# Side-chain replacements in an antibody against a cyanobacterial maturation protease

The target was the nickel-type superoxide dismutase maturation protease of Cyanophyceae, or possibly one domain of it. The site was a largely hydrophobic helix near its N terminus, together with neighboring loop residues and a leucine near the C terminus.

Target sequence: MKLRLKLRRDWKEIGLWTLGKRWRFRVTGNSMLPTLHSGEDVLVCPIPRTVKIFPGEIIICRHPQRPSIRLVKRVTEAFYDGSCYVLSDNECEGSDSRSFGVVARELIIGKVTSRLI

Starting antibody Fv: VH: EVQLVQSGAEVKKPGSSVKVSCKASGGSFRTGVFSWVRQAPGQGLEWMGAIFVRIGITLYAQKFQGRVTITADESTSTAYMELSSLRSEDTAVYYCARVDPFSPAALYWGQGTLVTVSS VL: NFMLTQPHSVSESPGKTVTISCTRSSGSFSRDDVQWYQQRPGSAPTTVIYEGNKRPSGVPDRFSGSIDSSSNSASLTISGLKTEDEADYYCQSIDDDDFTAVFGGGTKLTVL

Predicted starting complex, target first:
Amino acid sequence: MKLRLKLRRDWKEIGLWTLGKRWRFRVTGNSMLPTLHSGEDVLVCPIPRTVKIFPGEIIICRHPQRPSIRLVKRVTEAFYDGSCYVLSDNECEGSDSRSFGVVARELIIGKVTSRLI
Amino acid sequence: EVQLVQSGAEVKKPGSSVKVSCKASGGSFRTGVFSWVRQAPGQGLEWMGAIFVRIGITLYAQKFQGRVTITADESTSTAYMELSSLRSEDTAVYYCARVDPFSPAALYWGQGTLVTVSS
Amino acid sequence: NFMLTQPHSVSESPGKTVTISCTRSSGSFSRDDVQWYQQRPGSAPTTVIYEGNKRPSGVPDRFSGSIDSSSNSASLTISGLKTEDEADYYCQSIDDDDFTAVFGGGTKLTVL
């Protein structure tokens, strides 16, 4: 059984979005079920290169082989060079590191911090 | 430093609408969050809804869903609350308040607008 | 969906300490989801406590707030009570399920 962190709505996160410190991302597809459903909006914090990424966090990244595609995935392993091994929360669904390997740090564009209302 | 000045008192007939304005000065209007709270004579405070101006999200109390519309105009730094299908029990003082962006706390309050609904 | 219950009235003598309770009917208070407002007769409300225990600029330190998880209640405490503290006091929290604000029914404080 995998430990899964649940996201929740948070007034502080909406305030951060109002102040330009978050951006909205709409989830598509079923790869993050049951944590995130297709059509949900989440708030995303940019991750400066100097900020460490930890296992269990949910990130927005570009597909390593098709960089125009943006993915939402959970970090299962983070490496010292900033690269991450990522999985879908829906074990049966979605493209993840099982198919495309580790995600280089430059392809990681943000960390999901909350659901939007 | 933030000041909120509301429109004047209104007398309305049942079934009509009222639109109360709240002009803000001081601070940045665009990053403002504005709540509307009413108080019937001799009664407590009742939250109606709020607007997050920059992102355009509005929240409404379930009791008022479908009857209340909260808007904001950045060019005039003015928030609005419109309540439709007025009834006598809507007679109240209507307050706007500026809410802290990191907390639901209403930190600055307008002076209130008395709306009287009578035939 | 929850209610916030306050006593209808409290009274105390000048110089003493009064505590006004705010009990949540279901779910738990978050430490930072509670505000307290003061309203003098004929005036707009003003904020005396936000985020459970913080004071806005200009609010004297004799106003304090706390949350007791064992009783699922929040409290506003006013020490060194002054006659100008005579007012109605409202607690307010947020409903996490629909992200809306909920007010308590209000408490009339009389300073005798």
């Amino acid at each position: 059984m995998k430990l899964r962190l649940k996201l929740r709505r948070d007034w502080k996160e909406i305030g951060l979005w109002t102040l330009g410190k978050r951006w909205r991302f709409r989830v598509t597809g079923n790869s993050m079920l049951p944590t995130l459903h297709s059509g949900e909006d989440v708030l995303v914090c940019p991750i400066p290169r100097t900020v460490k990424i930890f296992p269990g966090e949910i990130i927005i990244c570009r597909h390593p082989q098709r960089p125009s595609i943006r993915l939402v995935k959970r970090v299962t392993e983070a490496f010292y060079d900033g690269s991450c091994y990522v999985l879908s929360d829906n074990e049966c669904e979605g493209s993840d590191s099982r198919s495309f390997g580790v995600v280089a740090r430059e392809l990681i564009i943000g960390k999901v911090t909350s659901r939007l209302i | 430093e933030v000041q909120l000045v509301q429109s004047g008192a209104e007398v309305k007939k049942p079934g009509s609408s009222v639109k109360v304005s709240c002009k803000a000065s001081g601070g940045s209007f665009r990053t403002g969050v504005f709540s509307w709270v009413r108080q019937a004579p001799g009664q407590g405070l009742e939250w109606m809804g709020a607007i997050f101006v920059r992102i355009g999200i509005t929240l409404y109390a379930q009791k008022f869903q479908g009857r209340v519309t909260i808007t904001a105009d950045e060019s005039t730094s003015t928030a609005y609350m419109e309540l439709s299908s007025l009834r006598s029990e809507d007679t109240a003082v209507y307050y706007c308040a500026r809410v802290d962006p990191f907390s639901p706390a209403a930190l600055y309050w307008g002076q209130g607008t008395l709306v009287t609904v009578s035939s | 969906n929850f209610m916030l219950t306050q006593p209808h009235s409290v009274s105390e003598s000048p110089g003493k300490t009064v505590t006004i309770s705010c009990t949540r009917s279901s779910g738990s208070f978050s430490r930072d989801d509670v505000q307290w407002y003061q309203q003098r007769p004929g005036s707009a409300p003003t904020t005396v406590i936000y985020e459970g225990n913080k004071r806005p600029s200009g609010v004297p330190d004799r106003f304090s707030g706390s949350i007791d998880s064992s009783s699922n209640s929040a409290s506003l405490t006013i020490s060194g009570l002054k006659t100008e503290d005579e007012a109605d006091y409202y607690c307010q929290s947020i409903d996490d399920d629909d992200f809306t604000a909920v007010f308590g029914g209000g408490t009339k404080l009389t300073v005798l």

All structures and outcomes here were computed rather than measured, so read each effect on binding as a prediction. Antibody residues are labeled VH or VL and numbered sequentially along each chain. Each trial modified the current lead, initially the starting Fv.

## Trial 1: VH Pro101→Leu

The predicted interaction of the VH Pro101→Leu variant lost strength against the current lead. The proline, in CDR-H3, had only grazed target Trp11, Gly15 and Leu19. The variant could not be placed reliably, leaving the loss unexplained, and proline was kept.

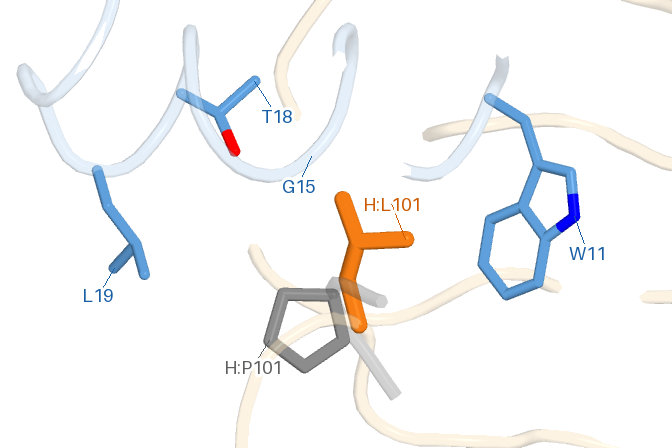
VH Pro101→Leu beside target Trp11, Gly15, Thr18 and Leu19, with the old side chain gray, the new one orange and target residues blue. The close-ups each come from a single predicted structure, whose polar contacts are dashed; the discussion ignores those that don't recur across predictions.

## Trial 2: VH Phe102→Ser

In the VH Phe102→Ser variant, modeled recognition of the target roughly equaled that of the current lead. The CDR-H3 ring had rested on target Leu16 and Leu19, whereas serine just brushed Lys12 and Gly15. VH Leu59 also lost target Ile117, but new packing of VH Pro101 against target Gly15 may have compensated. The lead was unchanged.

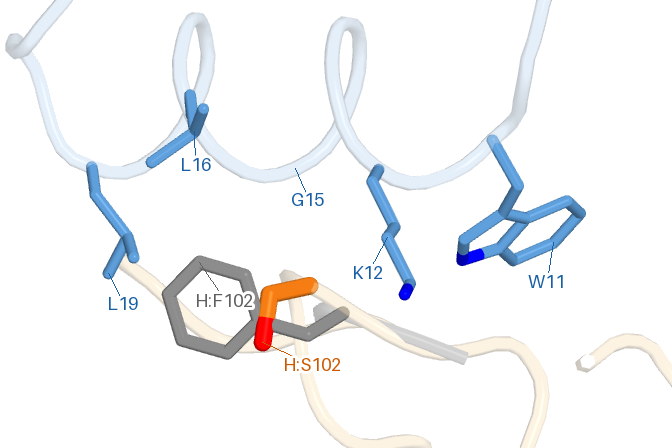
VH Phe102→Ser with target Lys12, Gly15, Leu16 and Leu19.

## Trial 3: VH Ile57→Leu + VL Asp96→Gly

With VH Ile57→Leu + VL Asp96→Gly, predicted binding held about level. The CDR-H2 isoleucine had lain against target Trp17 and Leu116, and the CDR-L3 aspartate had formed a salt bridge with target Arg8. No dependable structure emerged, though the result suggested that the bridge was dispensable. Neither replacement was kept.

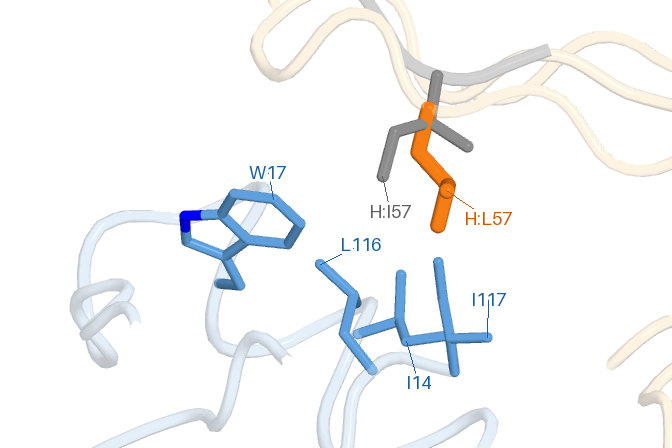
VH Ile57→Leu with target Ile14, Trp17, Leu116 and Ile117.

## Trial 4: VH Arg54→Gln + VL Asp98→Glu

As a result of VH Arg54→Gln + VL Asp98→Glu, computed affinity fell. The CDR-H2 arginine had packed against target Thr18 and hydrogen-bonded to the backbone of Trp17 and Thr18, while the CDR-L3 aspartate scarcely reached target Arg9. The shorter, neutral glutamine may have missed those bonds, but the binding geometry was uncertain and neither replacement was tested alone. Both were dropped.

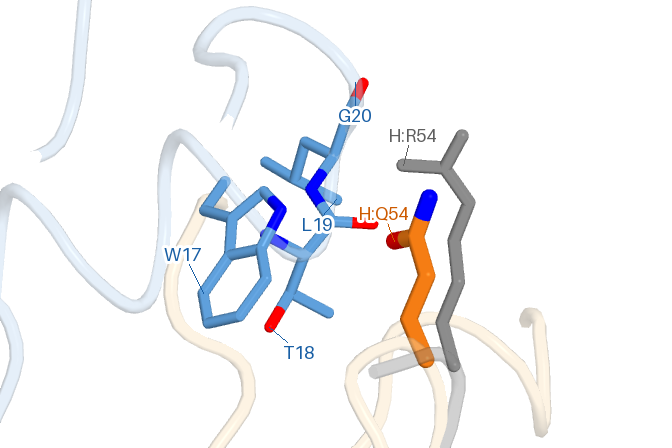
VH Arg54→Gln, laid onto the earlier design's pose, near target Trp17, Thr18, Leu19 and Gly20.

## Trial 5: VH Ile55→Met

The VH Ile55→Met variant was expected to bind about as well as the current lead. This CDR-H2 isoleucine had leaned on target Trp17. Flexible methionine might have offered similar hydrophobic contact, although no trustworthy model showed it. The lead stayed as it was.

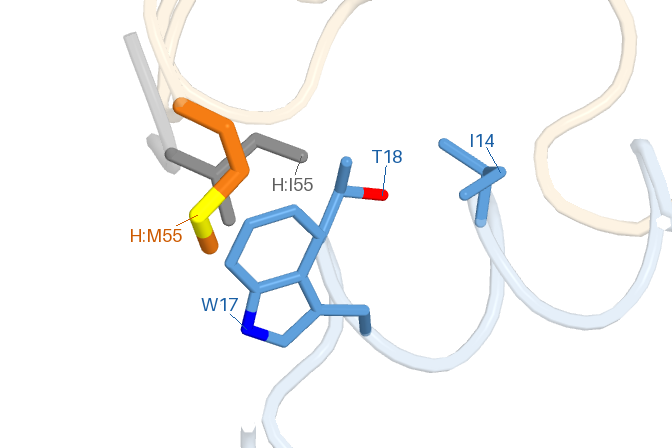
VH Ile55→Met with target Ile14, Trp17 and Thr18.

## Trial 6: VH Asp100→Ser

The modeled interaction of the VH Asp100→Ser variant gained strength over the current lead. Both residues at this CDR-H3 position made only glancing contact with target Trp11. Elsewhere, VH Phe52 and VH Ile55 gained packing against target Thr18, while VH Val99 lost contact with target Trp11. Removing a charge near a hydrophobic surface may have let the loops settle more favorably. This variant became the current lead.

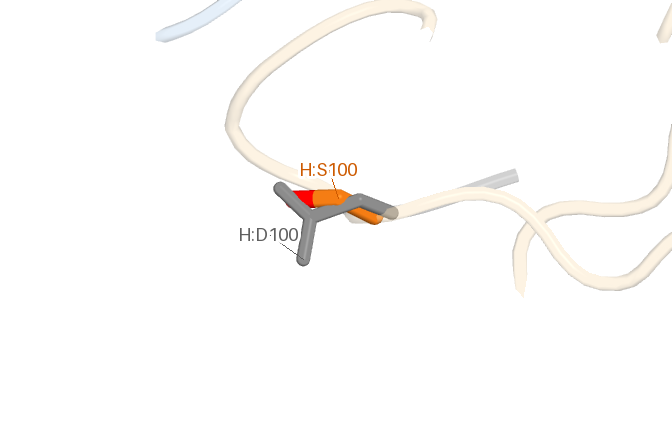
VH Asp100→Ser, with no target residue close enough to be drawn.

## Trial 7: VH Ser100→Val

In the VH Ser100→Val variant, predicted recognition was far poorer than in the current lead. Serine's marginal contact with target Trp11 did not explain so large a drop, and the variant had no reliable placement. Since serine outperformed both aspartate and valine, the loop may have needed a small, uncharged, unbranched residue. Serine stayed.

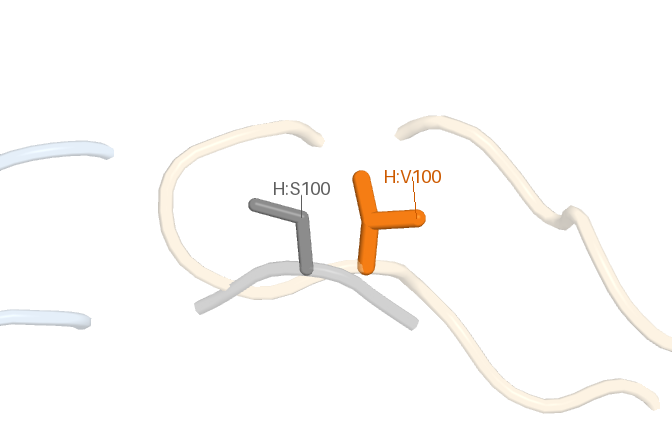
VH Ser100→Val, with no target residue within drawing range.

## Trial 8: VH Thr31→Asp + VH Pro101→Phe

With VH Thr31→Asp + VH Pro101→Phe, computed binding worsened sharply. The CDR-H1 threonine had contacted target Leu19. In this lead, the proline lay against target Gly15 and Leu19 and made a backbone hydrogen bond to Trp11. A charge beside leucine or a bulky ring against the helix could each have been costly, but the variant's structure was uncertain and the effects could not be separated. The pair was discarded.

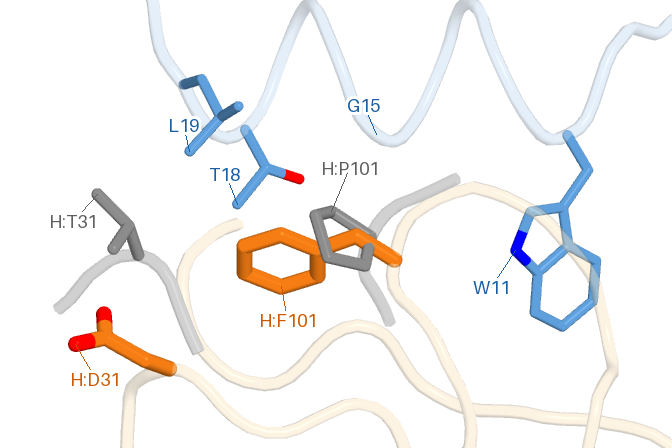
VH Thr31→Asp + VH Pro101→Phe with target Trp11, Gly15, Thr18 and Leu19.

## Trial 9: VH Arg54→Tyr

As a result of VH Arg54→Tyr, much predicted affinity was lost. Arginine had packed against target Thr18 and bonded to its backbone near the helix's C-terminal end, where exposed carbonyls suit a positively charged donor. Tyrosine probably could not fill that role, a reading consistent with trial 4, though no firm model confirmed it. Arginine was retained.

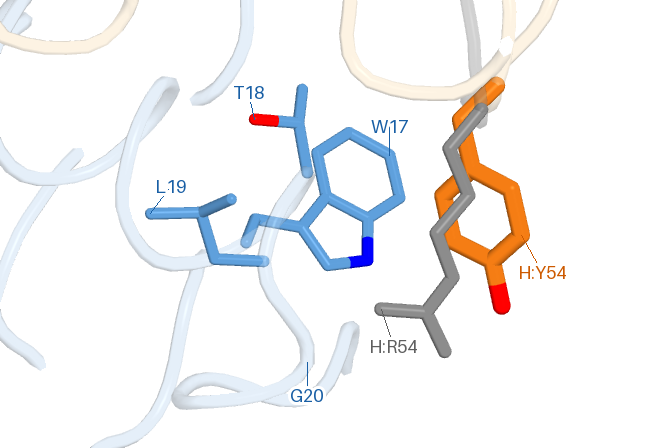
VH Arg54→Tyr with target Trp17, Thr18, Leu19 and Gly20.

## Trial 10: VH Ile55→Val + VH Pro101→Leu

The VH Ile55→Val + VH Pro101→Leu variant was expected to bind far more tightly than the current lead. Valine kept contact with target Trp17 but released Thr18. Leucine gave up proline's backbone bond to target Trp11 and spread across Gly15, Thr18 and Leu19, plausibly filling the hollow that glycine leaves on a helix. VH Val33 and VH Val99 regained target Trp11, VH Thr31 shifted from target Leu19 to Thr18, and VH Phe52 left that threonine.

The same leucine had been unfavorable in trial 1, so its value apparently depended on VH Ser100, VH Val55 or both. The two replacements entered the current lead together.

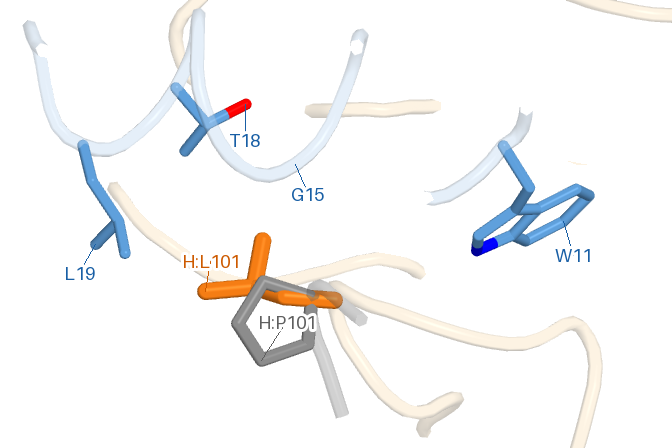
VH Pro101→Leu with target Trp11, Gly15, Thr18 and Leu19.

## Trial 11: VH Ile57→Tyr

The computed interaction of the VH Ile57→Tyr variant was stronger than that of the current lead. Tyrosine preserved packing against target Trp17 and Leu116, reached Ile14 and hydrogen-bonded to the Leu116 backbone. A ring with a polar tip seemed well suited to this hydrophobic patch edged by backbone.

VL Asp98 also gained a backbone bond to target Arg9. These gains apparently outweighed the loss of the VL Asp96 salt bridge and of packing by VH Thr31 and VL Ile94. Tyrosine was carried forward.

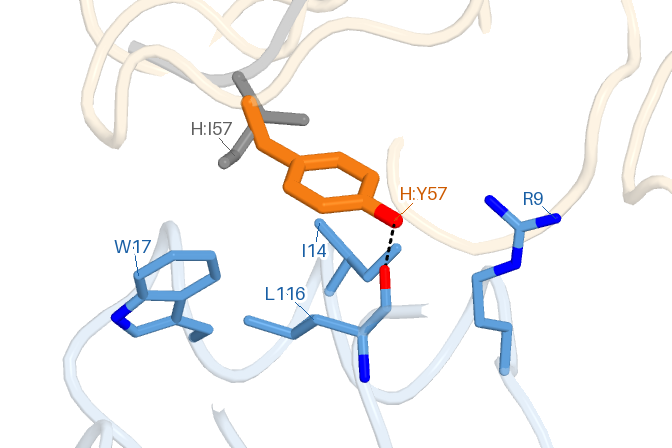
VH Ile57→Tyr with target Arg9, Ile14, Trp17 and Leu116.

## Trial 12: VH Phe52→Leu

In the VH Phe52→Leu variant, modeled recognition was much poorer than in the current lead. The CDR-H2 ring had spanned target Trp11 and Ile14, while leucine met Ile14 and Trp17. VH Arg54 and VH Tyr57 lost their bonds to the target backbone, and the tyrosine also left target Ile14. New contacts from VH Thr31 and VL Asp97 did not make up the difference. Phenylalanine seemed to help position its neighbors, and it remained.

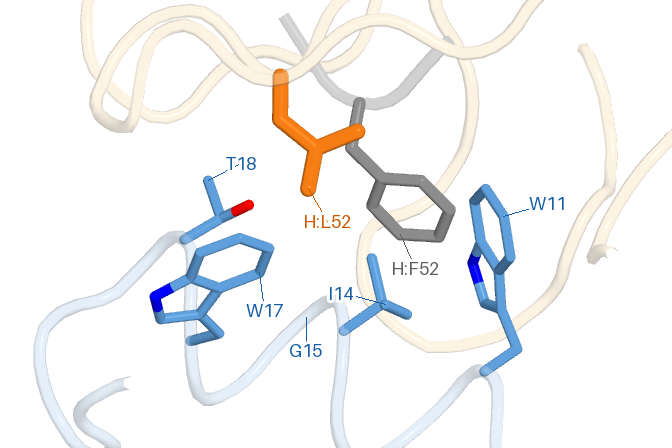
VH Phe52→Leu with target Trp11, Ile14, Trp17 and Thr18.

## Trial 13: VH Thr31→Arg

With VH Thr31→Arg, predicted binding was essentially unchanged. Threonine had only skimmed target Thr18 and Leu19, whereas the longer arginine settled against Leu19. This apparently peripheral contact brought no clear benefit, and the replacement was not adopted.

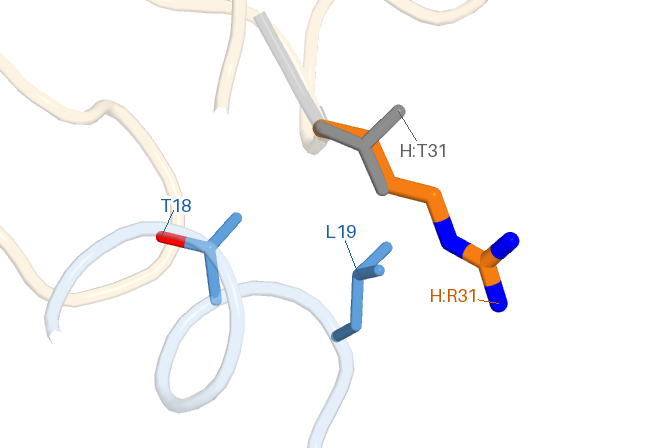
VH Thr31→Arg with target Thr18 and Leu19.

## Trial 14: VH Tyr57→Leu

As a result of VH Tyr57→Leu, modeled affinity declined. Leucine held on to target Ile14 but lost Trp17, Leu116 and the backbone hydrogen bond, presumably for lack of reach and a hydroxyl. Renewed packing of VH Thr31 against target Thr18 and VL Ile94 against target Trp11 did not compensate. The lead kept tyrosine.

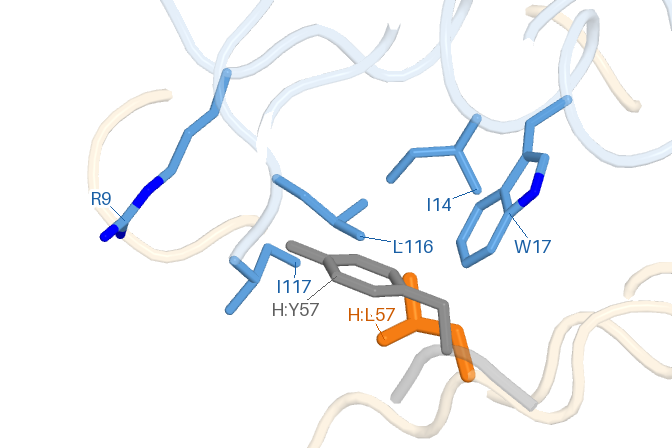
VH Tyr57→Leu with target Ile14, Trp17, Leu116 and Ile117.

## Trial 15: VH Tyr57→Val

The VH Tyr57→Val variant was expected to bind less tightly than the current lead. Valine contacted target Ile14 and Trp17, and the same VH Thr31 and VL Ile94 contacts returned. Like leucine, however, it neither packed against nor bonded to target Leu116, suggesting that this reach contributed to tyrosine's advantage. Valine was set aside.

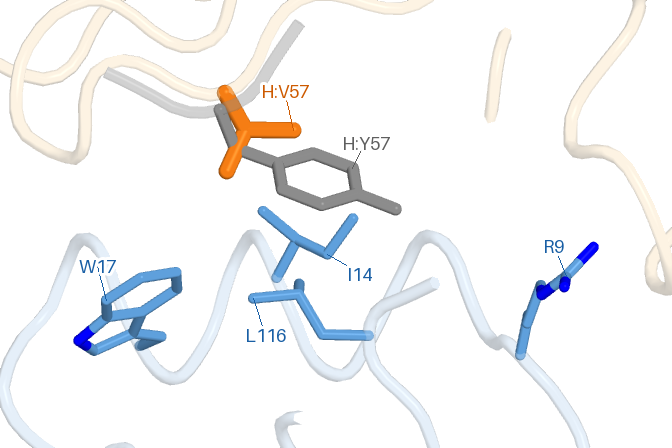
VH Tyr57→Val with target Arg9, Ile14, Trp17 and Leu116.

## Trial 16: VH Val55→Leu + VH Tyr57→Leu

The predicted interaction of the VH Val55→Leu + VH Tyr57→Leu variant was far weaker than that of the current lead. VH Leu57 again retained only target Ile14, while VH Leu55 covered target Thr18 as well as Trp17. The backbone bond to target Arg9 moved from VL Asp98 to VL Asp97. The drop exceeded that of trial 14, implying that the larger residue at VH position 55 carried a cost here despite its added contact. Neither replacement was kept.

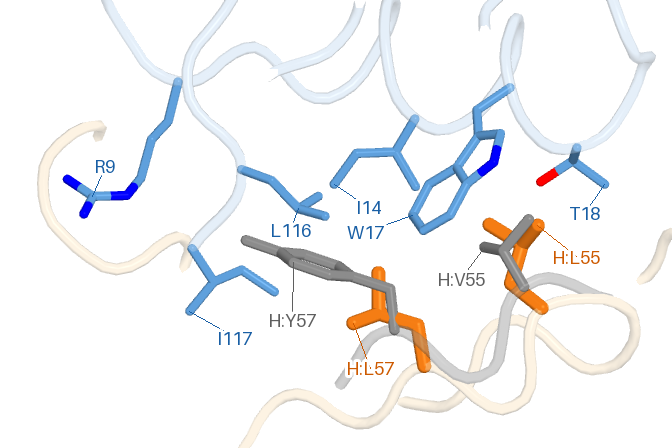
VH Val55→Leu + VH Tyr57→Leu with target Ile14, Trp17, Thr18 and Leu116.

## VH Ile55→Val + VH Ile57→Tyr + VH Asp100→Ser + VH Pro101→Leu

The best design overall was the trial 11 variant, which carried these replacements and was predicted to bind far better than the starting Fv.

Final sequence: VH: EVQLVQSGAEVKKPGSSVKVSCKASGGSFRTGVFSWVRQAPGQGLEWMGAIFVRVGYTLYAQKFQGRVTITADESTSTAYMELSSLRSEDTAVYYCARVSLFSPAALYWGQGTLVTVSS VL: NFMLTQPHSVSESPGKTVTISCTRSSGSFSRDDVQWYQQRPGSAPTTVIYEGNKRPSGVPDRFSGSIDSSSNSASLTISGLKTEDEADYYCQSIDDDDFTAVFGGGTKLTVL

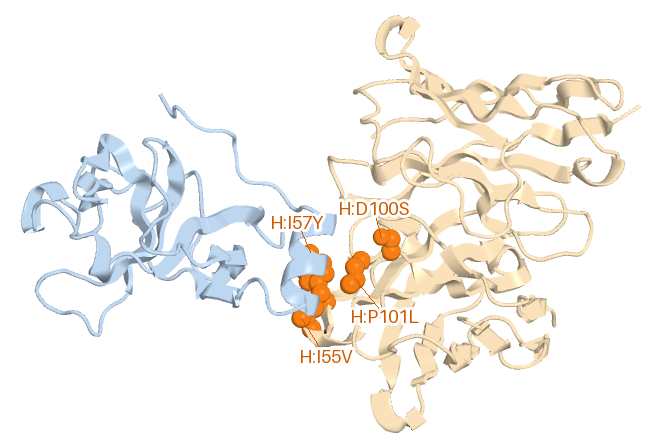
The whole final complex, with the target pale blue, the antibody pale orange and side chains that differ from the start as orange spheres.

## What this target wants from a binder

The predictions favored hydrophobic cover over the helix, with hydrogen bonds around it. In the confidently modeled final complex, VH Phe52, VH Leu59, VH Val99, VH Pro104 and VL Phe99 surrounded target Trp11, which also formed backbone hydrogen bonds with VH Ser100 and VH Ser103.

In CDR-H2, they favored an aromatic ring at VH 52, arginine at VH 54 for the helix end, and tyrosine at VH 57 to reach target Leu116. In CDR-H3, they preferred a small, neutral serine at VH 100 and, with that serine and a compact valine at VH 55, leucine at VH 101 over target Gly15. VH 102 tolerated serine, VH 31 tolerated arginine, and the salt bridge to target Arg8 appeared optional.

The models argued against aspartate or valine at VH 100, against giving up VH Arg54, and against trading the rings at VH 52 or VH 57 for aliphatic side chains. Leucine at VH 55 and phenylalanine at VH 101 also warranted caution, though each was tested only as part of a pair.